Client: The target is Ligand of Numb protein X 2.

Target sequence: SMEILQVALHKRDSGEQLGIKLVRRTDEPGVFILDLLEGGLAAQDGRLSSNDRVLAINGHDLKYGTPELAAQIIQASGERVNLTIARPGKPEIEL

Starting binder: NARDARVRAQIQAAVARKQALKRRAARLKRRLKRLLRQRRDGTGGDPAELQARIERTKEQIIATQYAIQGVSATITELKGMLSDPANNRKV

Predicted complex (target, then binder):
Amino acid sequence: SMEILQVALHKRDSGEQLGIKLVRRTDEPGVFILDLLEGGLAAQDGRLSSNDRVLAINGHDLKYGTPELAAQIIQASGERVNLTIARPGKPEIEL
Amino acid sequence: NARDARVRAQIQAAVARKQALKRRAARLKRRLKRLLRQRRDGTGGDPAELQARIERTKEQIIATQYAIQGVSATITELKGMLSDPANNRKV
Repeated sequence: SMEILQVALHKRDSGEQLGIKLVRRTDEPGVFILDLLEGGLAAQDGRLSSNDRVLAINGHDLKYGTPELAAQIIQASGERVNLTIARPGKPEIEL
Repeated sequence: NARDARVRAQIQAAVARKQALKRRAARLKRRLKRLLRQRRDGTGGDPAELQARIERTKEQIIATQYAIQGVSATITELKGMLSDPANNRKV
């Protein structure tokens, strides 16, 4: 099962980094959070976690995107960065 | 470089492990479906023993799904160790 969250981060200016390291997994599509920089914007916000999958940023679909594309979208954004993420939930038996 | 080559080998091993776990989960789910049919139909021998087998199979499925999550997290960590920016980005 997957939990879907919407997290809006507000940069202090358009050049501020969010403090997120993004990666791709070889065996499945998508962009995943590896880690959050201690003290960075995302870490201070507190809602994002390692292994979250980034489904979209500011409405731009990333289900089959890359970390590079995500970076481009964030760089093109203004102060508001709205992330839609999917998080693995407690396993459930689905037959 | 030699480090990236080692990390890539670890990634391939983790991917293979993940695939094996997915196949195991599929086998366990098929077993569970069979056991549930036997219970519904009143077949499968001693009902208490059948129920115990159902619960053990459910536990094995859950454990396997947790293992898949763990290997997936390992793949994320290993991908982060590669030097190629196509595989990771700081934002």

Consultant: Nothing here is measured; all structures and effects on binding are predictions.

Client: Could you say whether the first trial, L32→R in the binder's first helix, is a favourable change for binding?

Consultant: No, it is predicted to be unfavourable. Leucine rests against I93 and L95 in the target's tail, while arginine keeps only L95. The pose shifts: binder R8 and K29 gain salt bridges to target D27 and E94, but binder V15 and K18 stop packing on D27. The new charge pairs apparently cannot make up for the lost packing.

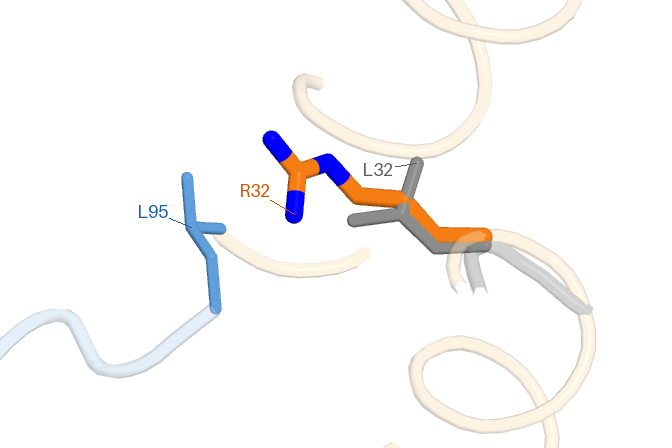
L32→R beside target L95, with the old binder overlaid on the new pose, the old side chain gray, the new one orange and target residues blue. Each close-up shows one of several predicted models, with close polar atoms joined by dashes; the text follows the consensus of the predictions, so the two can differ.

Client: Would the L32→Y variant bind less well than the running best?

Consultant: Yes, less well in the prediction. Tyrosine also keeps target L95 and loses I93, and the pose moves again, bringing binder K58 and I61 onto L95. An aromatic ring seems a poor substitute for leucine's compact, branched shape.

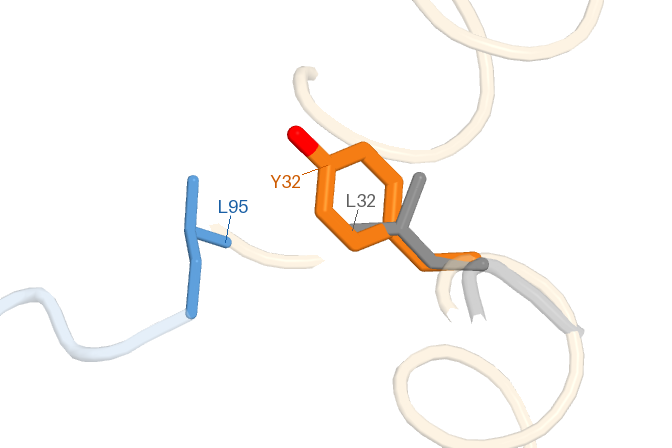
L32→Y beside target L95, with the old binder overlaid on the new pose.

Client: Q65→L, in the second helix: good idea or bad idea for binding?

Consultant: Good idea; predicted affinity rises, and this becomes the running best. Glutamine lies against target P91 and hydrogen-bonds to the backbone of E92. Leucine gives up that bond and keeps the proline contact. A nonpolar partner probably suits the proline ring well enough to outweigh the lost bond.

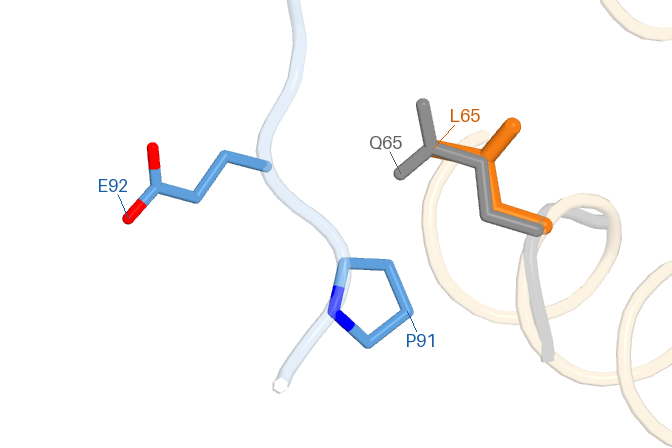
Q65→L with target P91 and E92.

Client: Is N88→E, in the binder's terminal strand, a favourable replacement?

Consultant: No, the prediction is unfavourable. Asparagine touches target V23, whereas glutamate lies against K21 without forming a salt bridge. Binder S72 also loses a backbone hydrogen bond to target R25, and binder K79 loses contact with R24. The longer, charged side chain may disturb the fit along this stretch.

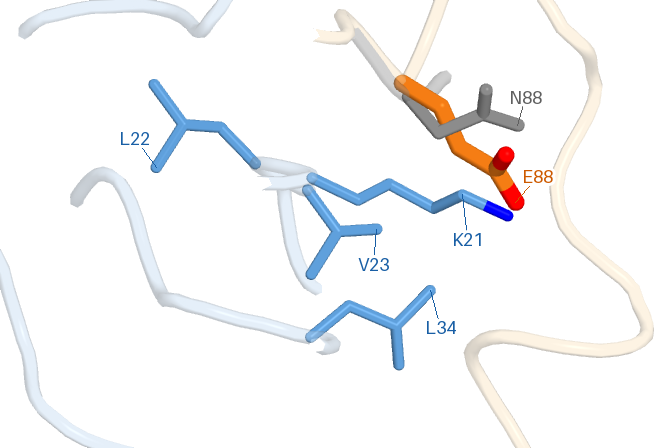
N88→E with target K21, L22, V23 and L34.

Client: Would A73→E bind less well than the running best?

Consultant: No, about as well by prediction, so alanine stays. In the second helix, it only grazes target R25 and N51. Glutamate reaches N51 but makes no salt bridge with R25, which may be why its charge brings no benefit.

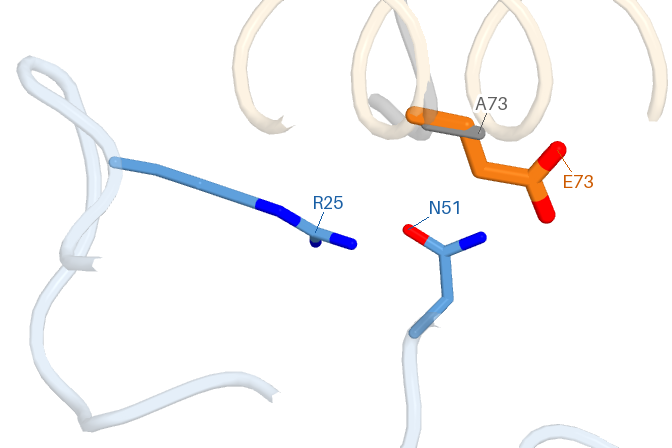
A73→E with target R25 and N51.

Client: K79→D, further along that helix: good idea or bad?

Consultant: Good idea; modelled binding strengthens, and D79 joins L65 in the running best. Lysine lies against target R24 and R25, both positively charged like itself. Aspartate packs against R25 and T26 and hydrogen-bonds to T26, including its backbone, while binder N87 gains contact with R24. The likely benefits are those hydrogen bonds and the removal of a positive charge beside the arginines.

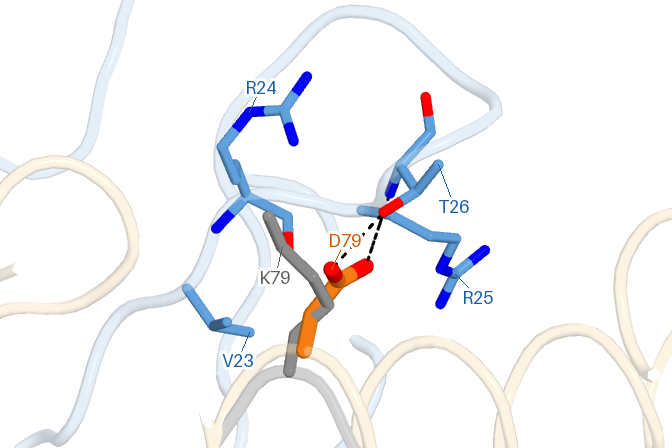
K79→D with target V23, R24, R25 and T26.

Client: Could you say whether V91→M, at the binder's C-terminus, is favourable?

Consultant: It is predicted to be neutral, so valine stays. Valine's backbone hydrogen-bonds with target L18 and I20, and its side chain nestles among I20, L22, A71 and I74, between a strand and a helix. Methionine adds a backbone bond with G19 and trades packing on I20 for A70. This nonpolar pocket seems to accept a longer side chain without rewarding it.

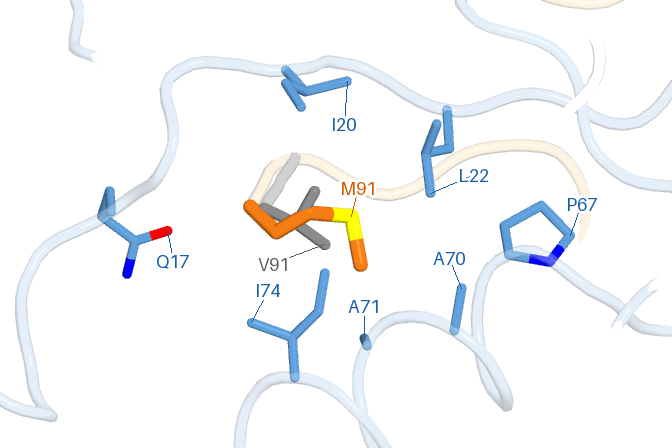
V91→M with target I20, L22, A70, A71 and I74.

Client: Would L32→K bind less well than the running best?

Consultant: Yes, weaker binding is expected. Lysine loses target I93 and L95 and merely brushes E94. Binder K29 and K33 come off L95 too, although binder K58 gains a hydrogen bond to its backbone. Arginine, tyrosine and lysine all lose I93, which suggests that leucine's fit there helps seat the target's tail.

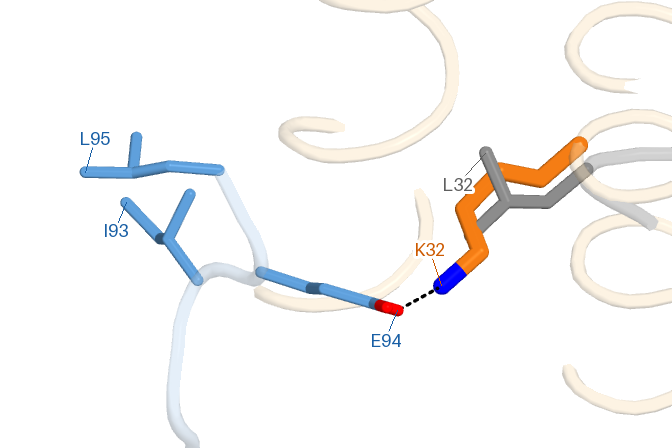
L32→K with target I93, E94 and L95.

Client: K90→R in the binder's strand: good idea or bad?

Consultant: Neither, really. Predicted binding holds steady, and lysine stays. It hardly touches target Q17, I20 and K21. Arginine packs against K21 but brings like charges close, so gain and cost may cancel.

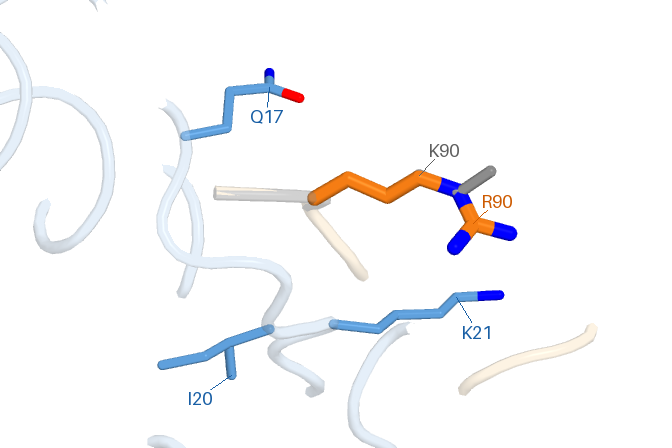
Binder K90→R with target Q17, I20 and K21.

Client: Is N87→G, in the loop before that strand, a favourable change?

Consultant: It is neutral in the prediction and is not kept. Asparagine packs against target R24, with a hydrogen bond between their backbones. Glycine loses these contacts, while binder T76 picks up target N51. The contacts do not really explain why the loss costs so little.

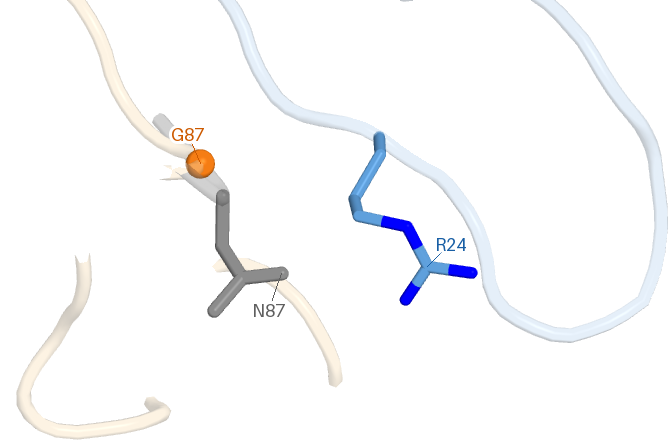
N87→G with target R24.

Client: Would D79→H bind less well than the running best?

Consultant: No, it is expected to bind about as well, and aspartate stays. Histidine preserves the hydrogen bonding to target T26 and adds contact with R24, while binder I11 loses contact with T26. A negative charge therefore seems unnecessary. What aspartate and histidine share is bonding to T26 without lysine's full positive charge.

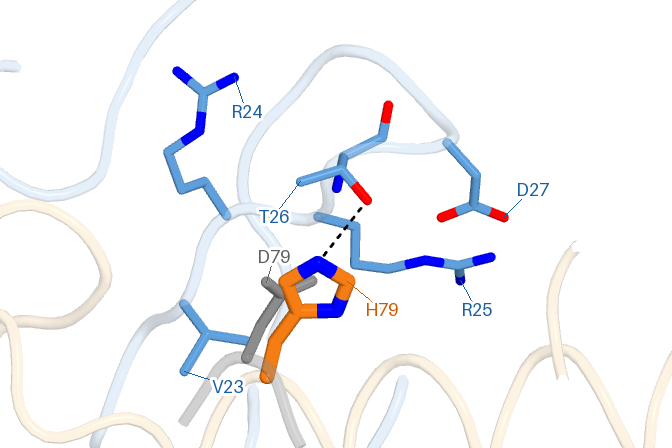
D79→H with target R24, R25, T26 and D27.

Client: I62→M, in the second helix: good idea or bad?

Consultant: Neither; computed affinity is about the same, so isoleucine remains. Both side chains cover target P91 and I93, and methionine also reaches target K90. Covering that nonpolar pair is probably what matters, and the extra reach adds little.

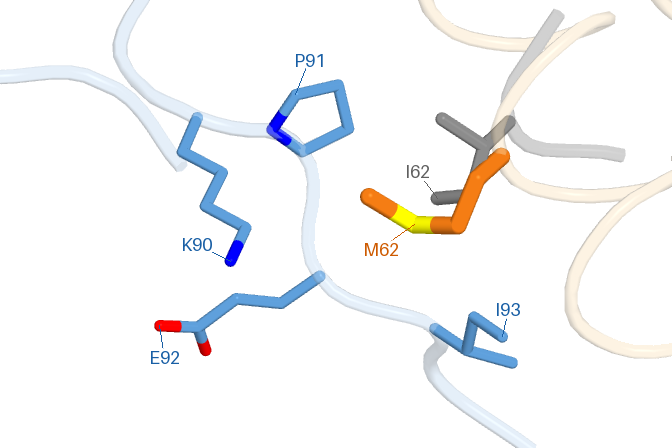
I62→M with target K90, P91, E92 and I93.

Client: Could you say whether V91→I is favourable?

Consultant: It is predicted to be neither favourable nor harmful, and valine is retained. Isoleucine keeps the backbone bonds and all of valine's pocket contacts, adding packing against target L18. As with methionine, a larger nonpolar side chain fits, but valine apparently fills the pocket adequately.

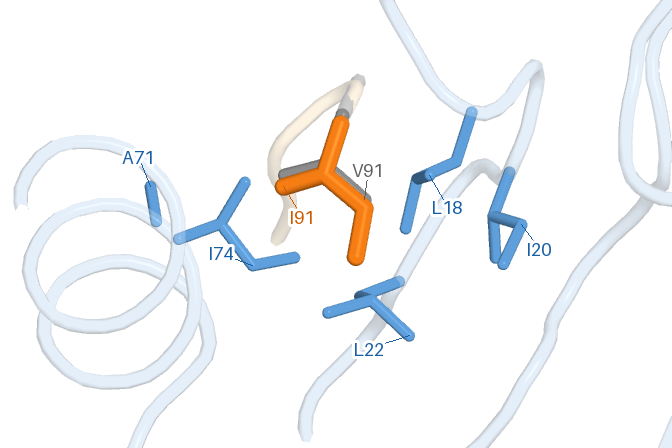
V91→I with target L18, I20, L22, A71 and I74.

Client: Would K18→R, in the first helix, bind less well than the running best?

Consultant: Yes, less well according to the prediction. Both residues form salt bridges with target D27 and E28, close to the like charge of R25. Their own contacts do not explain the drop. Binder I75 does lose its packing on R25, so the bulkier arginine may unsettle that loop.

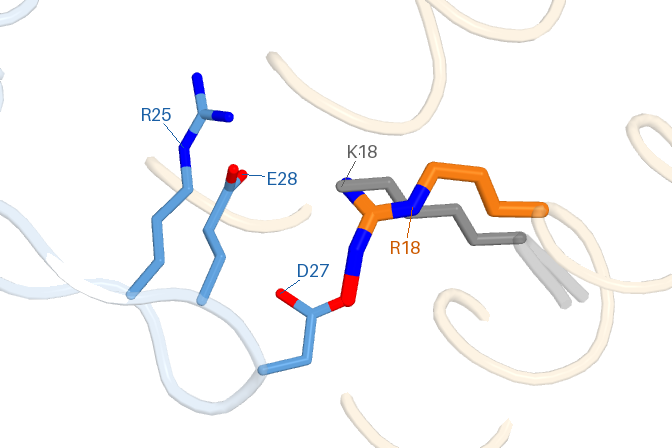
K18→R with target R25, D27 and E28.

Client: S72→R, in the second helix: good idea or bad?

Consultant: Neither; modelled binding holds steady, and serine stays. Serine scarcely meets target R25. Arginine packs against it and forms a salt bridge with E28, but also puts positive charge beside R25. Binder I75 loses contact with R25, and binder T76 trades its hydrogen bond to R25 for packing. These changes plausibly balance.

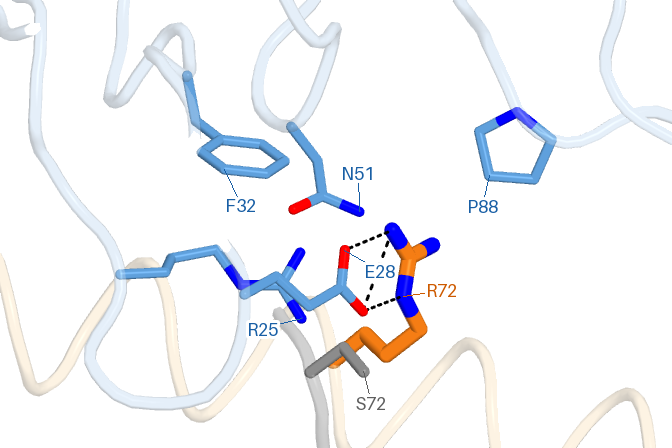
S72→R with target R25, E28, F32, N51 and P88.

Client: Is Q69→R, in the same helix, a favourable replacement?

Consultant: The prediction is neutral, so glutamine stays. Both lie against target P88 and hydrogen-bond to the backbone of G89, and arginine also touches P91. Either long side chain can donate that bond, which may be all the position needs.

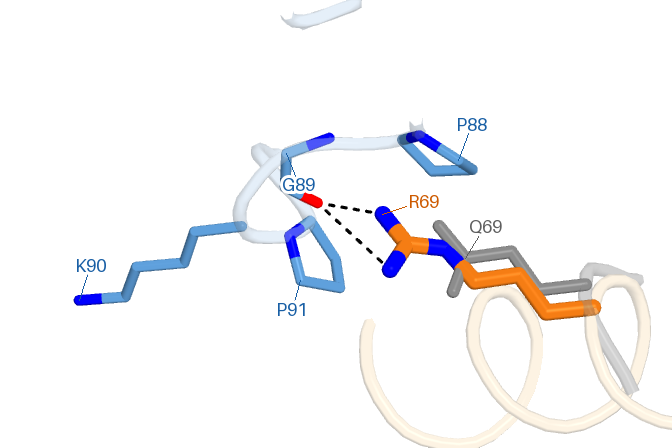
Q69→R with target P88, G89, K90 and P91.

Client: Would the binder's K90→S variant bind less well than the running best?

Consultant: No, about as well in the prediction, and it is not carried forward. Serine, like lysine, only skims target Q17, I20 and K21. With arginine also neutral, this side chain appears to contribute little.

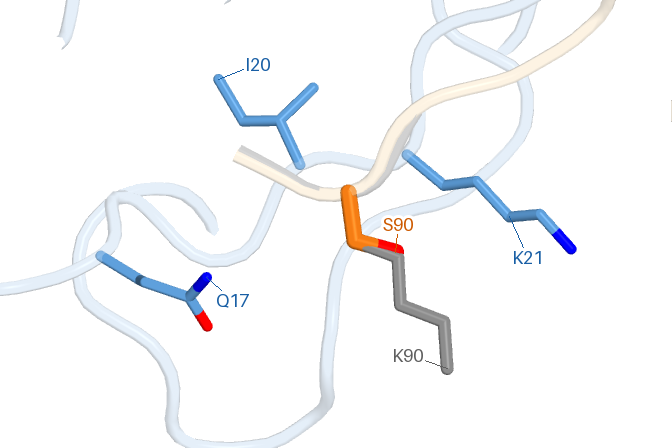
Binder K90→S with target Q17, I20 and K21.

Client: Which design is best overall?

Consultant: The one carrying Q65→L and K79→D. It is predicted to bind far better than the start, and its modelled interface is a confident one.

Final binder: NARDARVRAQIQAAVARKQALKRRAARLKRRLKRLLRQRRDGTGGDPAELQARIERTKEQIIATLYAIQGVSATITELDGMLSDPANNRKV

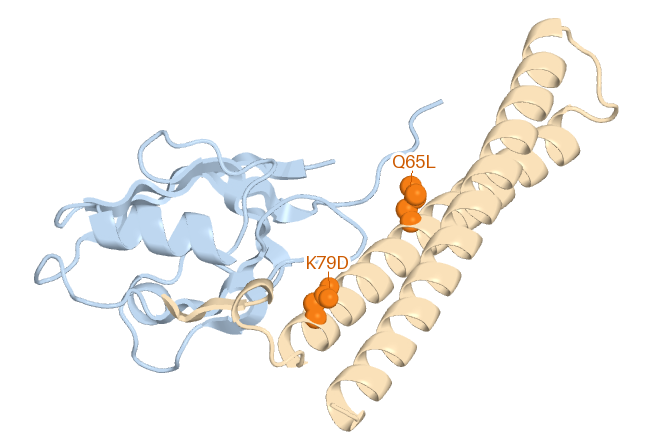
The whole final complex, with the target pale blue, the binder pale orange and the side chains that differ from the start as orange spheres.

Client: What does this target want from a binder?

Consultant: The predictions favour contact in three areas. At the target's tail, they favour nonpolar side chains against P91, I93 and L95: leucine at binder positions 32 and 65, and isoleucine or methionine at 62. Glutamine or arginine at binder 69 supplies a hydrogen bond to target G89.

At the target loop from R24 to E28, they favour lysine at binder 18, paired with the acidic residues, and aspartate or histidine at binder 79, bonded to T26.

Along the target's strand, binder R89 and V91 make backbone hydrogen bonds, with N88 resting against target V23. The pocket at the end takes valine, isoleucine or methionine at binder 91 about equally well.

The predictions argue against arginine, lysine or tyrosine at binder 32, arginine at 18, glutamate at 88, and a return to glutamine at 65 or lysine at 79. Positions 72, 73, 87 and 90 tolerate the replacements tried, and an added contact or salt bridge does not by itself raise predicted affinity.